Nanobody design against a UspA domain-containing protein

A tryptophan on a helix, with acidic and hydrophobic side chains nearby, marks this site on the target, a UspA domain-containing protein. The structures and effects on binding described here are a prediction model's estimates, presumably sensible but unmeasured.

Target sequence: MPLLVVGYDRHPAAQSALRTAAELADRLRARLLVLHVVDLEDYPIDPDAADWEAWAERAVSAERASAEALLAAHRLPWSFQVDHGEPGRRLLELAARHDALMIVIGVVRHEWGAHLLTGSVAKQLTRHTDRPVLLVPEQHPL

Starting nanobody: QVQLVESGGGLVQAEGSLRLSCLVSGDIDSYIYMGWYRQAPGKQREFVARIIGTGRINYADSVRGRFTISKDNSKKTLYLQMGSLQPEDTAVYYCRLLWDQAYWGQGTQVTVSS

Modelled complex:
């Protein structure tokens, strides 16, 4: 069964990417691996704060719940994973580990202008991937 | 699915040492944090120690200098080395991991006799 790896967070571009990946996976009879990458260095809460664990657990739960809600109408097999560090690197590593058919990520339209491969993640993927990368522009919900 | 199994608890005399183990049935090198908590009879569960995904380690003040948290990714095991144990360290110790969601182990009893 083919696998699509999807870079995901609750930002609208990533939500559009997940919806598109789900539609494509349905047509391909593929499964989804939804990867959320946390940047622990740019996380909005101090790791020494007393509430850090509770905040981190709520943040991960919110990302997972959002993905579940978007995929609720689909019957395709999917799973949710979390990692930390550089999103492009983690997507490449995960896709290679599972021999994914492709990697799917969202891109923000206003960054599309003079830099067609904008965004550090899109740039890293297109430079280093050995498999197809699908860039999905932000769009309205279907 | 991730499962956590603690071991290494038991009865020990004051000033003694124990090493707790938590076997993780998933990928241990891909996590937001992992840690140890404990619950003494009649008390709320309290934080003991954690490793954050960046490698940063935090300890509760009550155990700092006596306990050491570590992990061995090849054995998929989280450890808590407990030294200079006192009767107030008596509790059920729980392993916890945040990955795609939060997981708890079933706990292991540590009893420190005076």

Numbering runs sequentially along each chain, without an antibody scheme. Each round makes changes to the parent, the best binder so far.

1. What does p.Asp27Met + p.Tyr33Ile + p.Ile52Pro do in CDR1 and CDR2? Result: It is predicted to be severely damaging, and the starting design stays. In the parent, Tyr33 lies against target Trp52, Glu53 and Glu57, hydrogen bonding to the last, while Ile52 meets target Pro47 and Trp52. Binder Asp27 has no stable partner. The variant cannot be placed reliably, perhaps because packing around the tryptophan is disrupted.

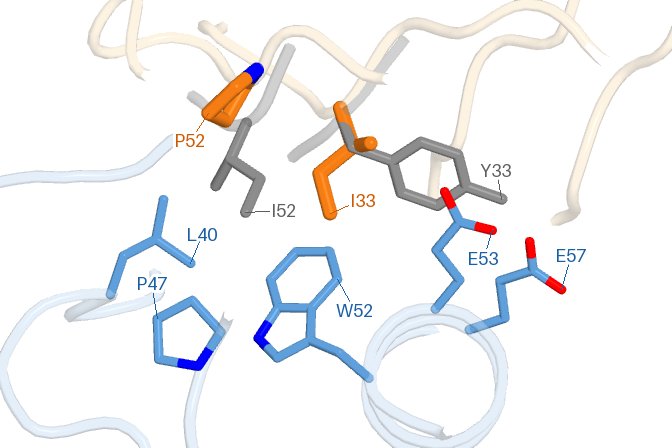
Changes p.Tyr33Ile + p.Ile52Pro on the parent's pose near target Pro47, Trp52 and Glu57, with old side chains gray, new ones orange and target residues blue. Dashes in these pictures mark polar contacts in a single prediction; the text goes by what most predictions agree on, which may be fewer bonds.

2. How does p.Ile32Glu + p.Arg50Ser fare in the same loops? Result: The pair is expected to hurt badly and is dropped. Binder Ile32 had rested on target Val38 and Val82, while binder Arg50 bonded to the target's Pro47 backbone and formed a salt bridge with its Glu53. No dependable pose emerges. Putting a charge among valines and removing a charge pair could each be costly.

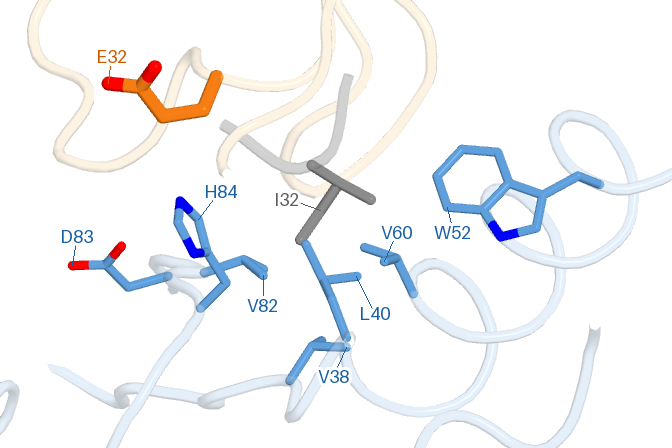
Change p.Ile32Glu on the parent's pose, near target Val38 and Val82.

3. What follows from p.Ile28Val + p.Asp29Ser in CDR1? Result: This is expected to help, and it becomes the parent. Binder position 28 makes no lasting contact either way, while Ser29 grazes target Gln81 and Arg97, where the aspartate had no steady partner. Such faint contacts do not explain the gain.

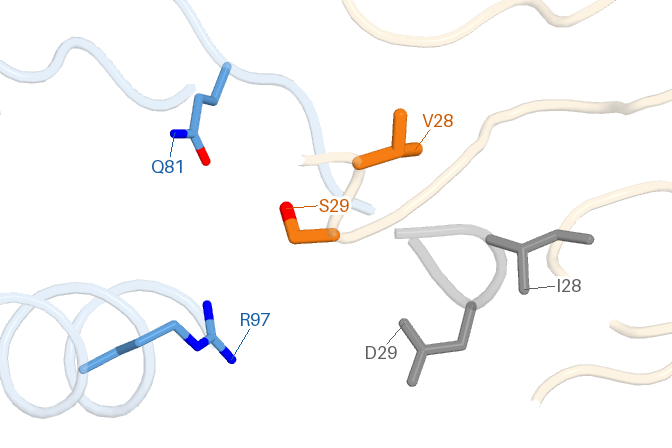
Changes p.Ile28Val + p.Asp29Ser near target Gln81 and Arg97, with the old binder laid onto the new pose.

4. How does p.Ser30Gly + p.Ile52Met, in CDR1 and CDR2, compare? Result: It is predicted to be tolerated without benefit, so the parent stays. Binder Gly30 trades serine's hydrogen bond to target Asp83 for glancing contact with Val82, Asp83 and His84. Binder Met52 leans on target Trp52 as isoleucine did, suggesting that another aliphatic side chain can serve.

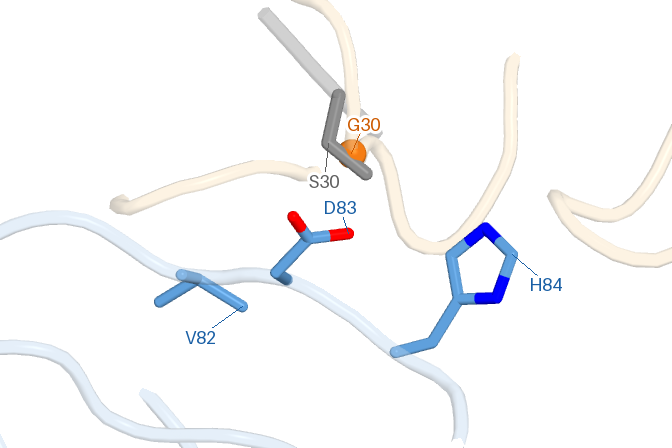
Change p.Ser30Gly beside target Val82, Asp83 and His84.

5. What about p.Ser30Val + p.Tyr33Phe + p.Arg96Leu, spanning CDR1 and CDR3? Result: Predicted to be very damaging, the set is discarded. Binder Val30 touches target Asp83 without a hydrogen bond, and binder Phe33 keeps the packing on target Trp52 and Glu53. Binder Leu96 gives up a salt bridge to target Glu57 and sits against Glu53. Elsewhere, binder Arg50 stops packing against that Glu53, and binder Ile52 reaches target Leu40. Giving acidic groups nonpolar neighbours is a plausible cause.

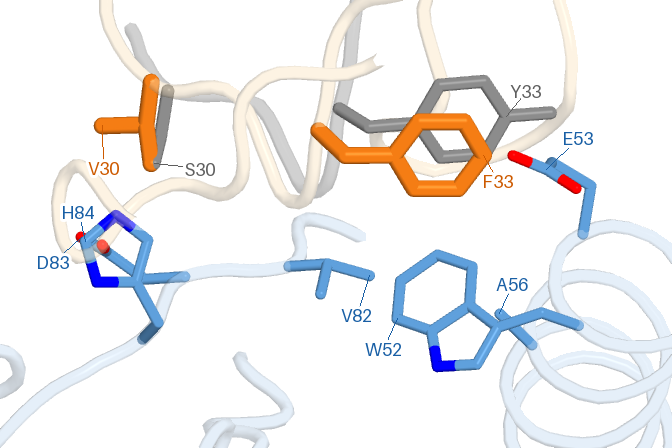
Changes p.Ser30Val + p.Tyr33Phe with target Trp52, Glu53 and Asp83.

6. What happens with p.Ile32Thr + p.Tyr33Asp + p.Thr54Ser in CDR1 and CDR2? Result: These changes are expected to hurt greatly and are not kept. The parent sets Ile32 against target Val60 and Val82, Tyr33 against target Trp52 and Glu53, and Thr54 against target Leu40. The variant has no reliable placement. Smaller side chains probably cover this surface poorly, and aspartate may repel the glutamate.

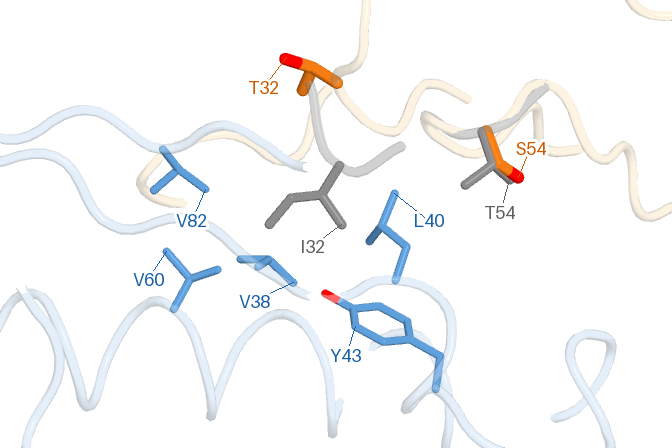
Changes p.Ile32Thr + p.Thr54Ser on the parent's pose, near target Leu40, Val60 and Val82.

7. Where does p.Tyr31Phe + p.Gly53Phe, in the same loops, lead? Result: The pair is predicted to be advantageous and is carried forward. Binder position 31 brushes target His84 before and after. Binder Gly53 only skimmed target Leu40 and His84, whereas phenylalanine packs against them and Val38. Binder Ser30 gains a hydrogen bond to His84, and binder Thr54 loses its packing on Leu40. Added hydrophobic cover may contribute, but neither change is tested alone.

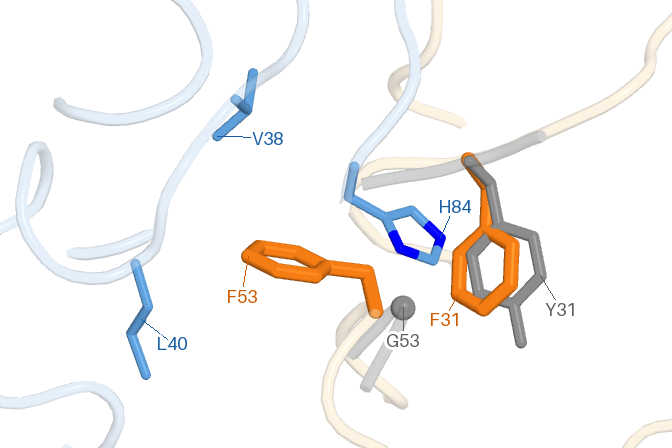
Changes p.Tyr31Phe + p.Gly53Phe with target Val38, Leu40 and His84.

8. What is the effect of p.Ser29Gly + p.Asp100Tyr in CDR1 and CDR3? Result: It is expected to hurt substantially, so the parent stands. Binder Gly29 loses the light touch on target Gln81 and Arg97. Binder Tyr100, like the aspartate, rests on target Phe80 and bonds through its backbone to target Arg64. The contacts leave the drop unexplained, though a looser loop or lost charge near the arginine could matter.

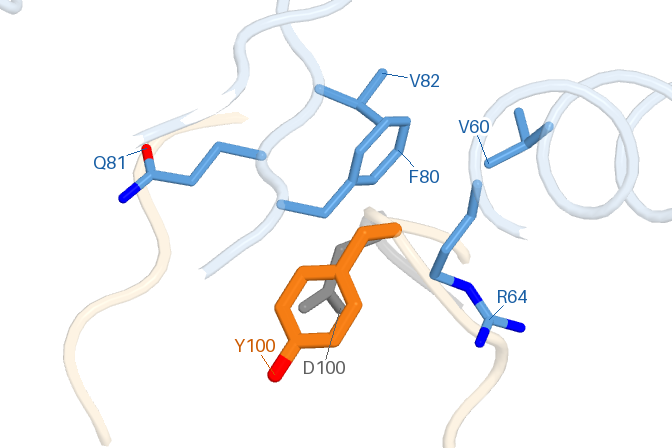
Change p.Asp100Tyr beside target Arg64 and Phe80.

9. How does CDR3 respond to p.Leu98Tyr + p.Ala102His? Result: The combination is predicted to be highly damaging and is set aside. Binder Leu98 had fitted against Ala56, Glu57 and Val60 on the target helix, with binder Ala102 just reaching Glu57. No trustworthy pose remains, possibly because the larger rings crowd the helix.

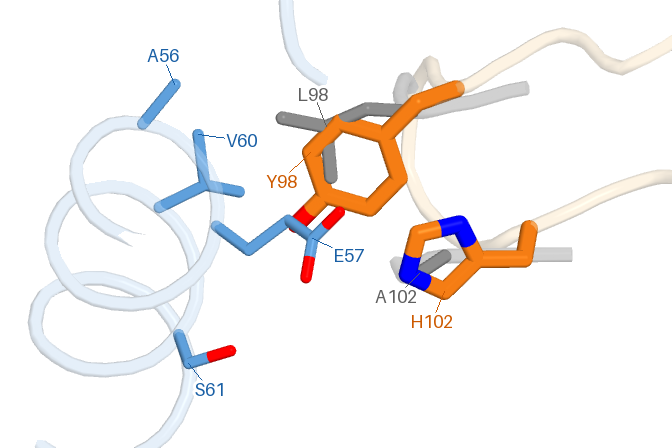
Changes p.Leu98Tyr + p.Ala102His with target Ala56, Glu57 and Val60.

10. What comes of p.Arg56His + p.Asn58Ser + p.Trp99Ser in CDR2 and CDR3? Result: Together they are expected to help, giving a new parent. Binder His56 replaces a salt bridge to target Asp48 with a hydrogen bond and packs against Pro47 and Asp48. Binder Ser58 keeps asparagine's bond to Asp48 and also reaches the Pro47 backbone. Binder Ser99 loses tryptophan's packing on target Gln81 and Val82 and its bond to the Val82 backbone, merely grazing Val60 and Val82. Binder Tyr37, Arg50 and Phe53 gain contacts with target Glu53, Ala49 and Trp52, respectively. A closer fit to the target loop may outweigh the losses.

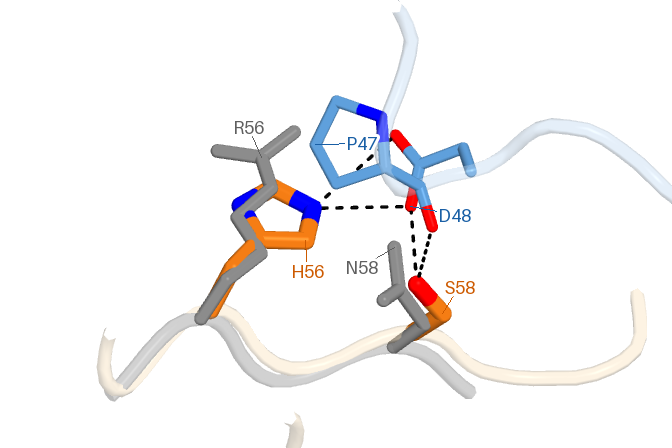
Changes p.Arg56His + p.Asn58Ser beside target Pro47 and Asp48.

11. What does p.Phe53Gly + p.Ile57Thr do in CDR2? Result: The expected effect is neutral, and the parent is retained. Binder Gly53 gives up the ring's packing on target Val38, Leu40, Trp52 and His84, keeping only faint contact. Binder position 57 still skims target Asp48. Binder Ile32 and His56 lose some packing while Arg50 and Ala102 gain some. The ring thus seems dispensable here, despite its broad contact.

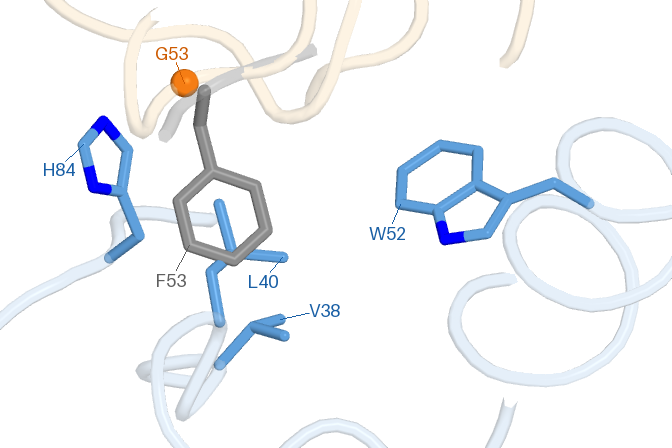
Change p.Phe53Gly with target Val38, Leu40, Trp52 and His84.

12. How does p.Ile32Asn + p.Thr54Ile fare in CDR1 and CDR2? Result: It is predicted to be strongly damaging and is dropped. Binder Ile32 had nestled among target Val38, Tyr43, Trp52 and Val82, with binder Thr54 on target Leu40. The variant's placement is uncertain. A polar amide probably suits this hydrophobic patch poorly, consistent with rounds 2 and 6, though none isolates position 32.

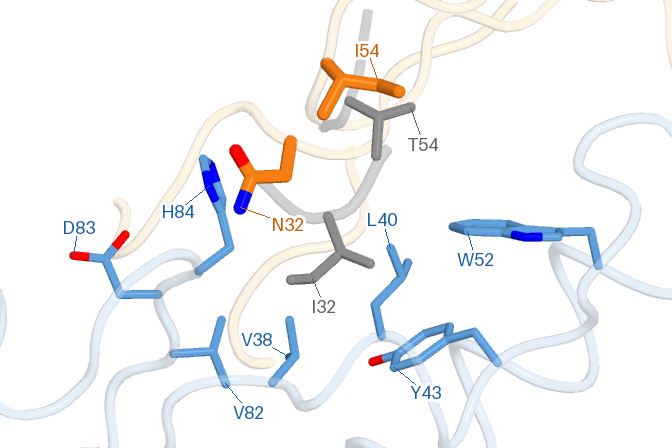
Changes p.Ile32Asn + p.Thr54Ile on the parent's pose, near target Val38, Leu40, Tyr43 and Trp52.

13. What about p.Ile57Thr + p.Ala102Pro in CDR2 and CDR3? Result: The pair is predicted to be tolerated, but it does not displace the parent. Binder positions 57 and 102 still only brush target Asp48 and Glu57, respectively, and binder Ser58 adds packing on Asp48. Both changed positions appear peripheral.

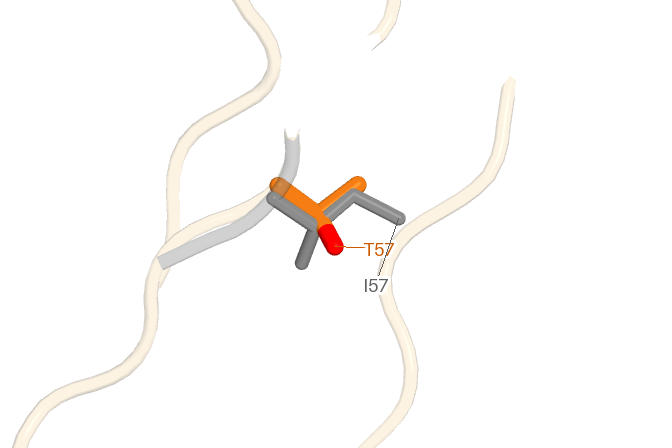
Change p.Ile57Thr, with no target residue near enough to draw.

14. What follows from p.Ile52Trp + p.Leu98Glu + p.Asp100Asn in those loops? Result: Expected to hurt severely, these changes are discarded. In the parent, Ile52 meets target Trp52, Leu98 lies along the target helix, and Asp100 forms a salt bridge with target Arg64. No convincing pose is found. Added bulk, an acid beside target Glu57 and the lost charge pair could all contribute.

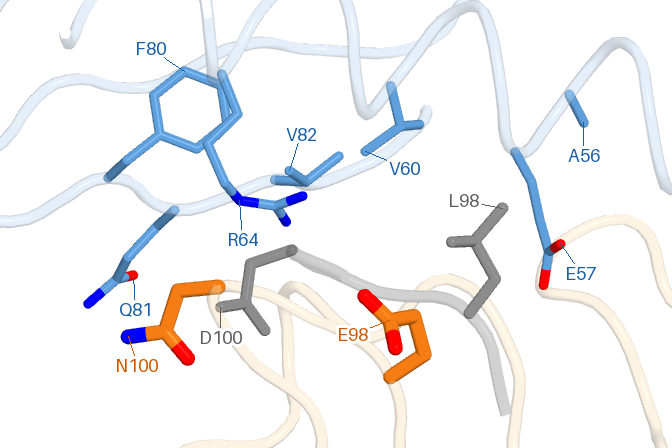
Changes p.Leu98Glu + p.Asp100Asn with target Glu57, Val60, Arg64 and Phe80.

15. How does CDR1 take p.Ser30Gly + p.Phe31Trp? Result: Little difference is predicted, and the parent stays. Binder Gly30 exchanges serine's hydrogen bonds to target Asp83 and His84 for a backbone bond with Val82, while binder Trp31 grazes His84 as phenylalanine did. Binder Ser29 also bonds to the Val82 backbone. These gains may offset the losses, which include binder Tyr33's packing on target Glu57 and binder Asp100's salt bridge.

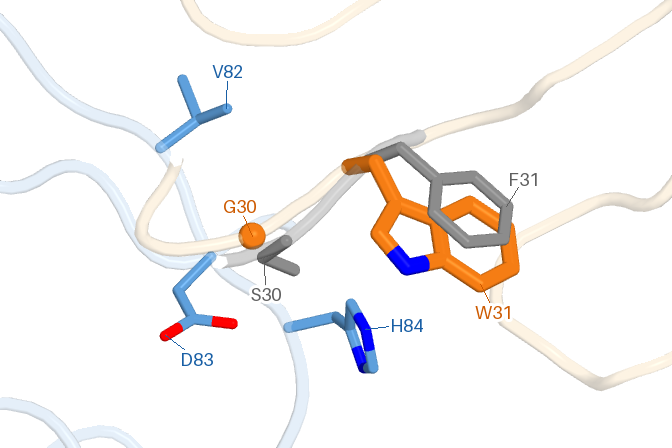
Changes p.Ser30Gly + p.Phe31Trp beside target Val82, Asp83 and His84.

The best design comes from round 10 and carries p.Ile28Val + p.Asp29Ser + p.Tyr31Phe + p.Gly53Phe + p.Arg56His + p.Asn58Ser + p.Trp99Ser. It is predicted to be far better than the start, with a confidently modelled interface.

Final sequence: QVQLVESGGGLVQAEGSLRLSCLVSGDVSSFIYMGWYRQAPGKQREFVARIIFTGHISYADSVRGRFTISKDNSKKTLYLQMGSLQPEDTAVYYCRLLSDQAYWGQGTQVTVSS

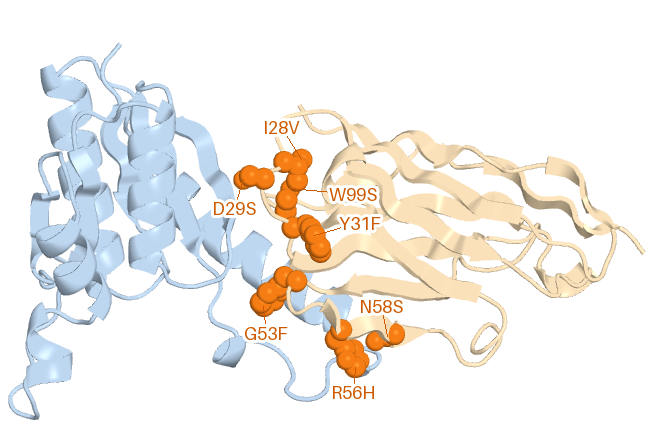
The final complex, with the target pale blue, the binder pale orange and side chains that differ from the start as orange spheres.

The predictions favor a hydrophobic centre: binder Ile32 among target Val38, Tyr43, Trp52 and Val82, aromatic Tyr33 and an aliphatic residue 52 against the target's tryptophan, and Leu98 on its helix. Around this they favor matched charges, with binder Arg50, Arg96 and Asp100 facing target Glu53, Glu57 and Arg64, respectively, and hydrogen bonding from binder His56 and Ser58 to the target's Pro47 and Asp48 loop. Binder positions 30 and 53 accept glycine, 31 accepts different aromatics, and 57 accepts threonine. Because changes came in groups, individual roles remain inferences, but the predictions argue against polar residues at binder position 32, losing the ring at 33, bulk or acid at 98, and removing the charges at 50, 96 or 100.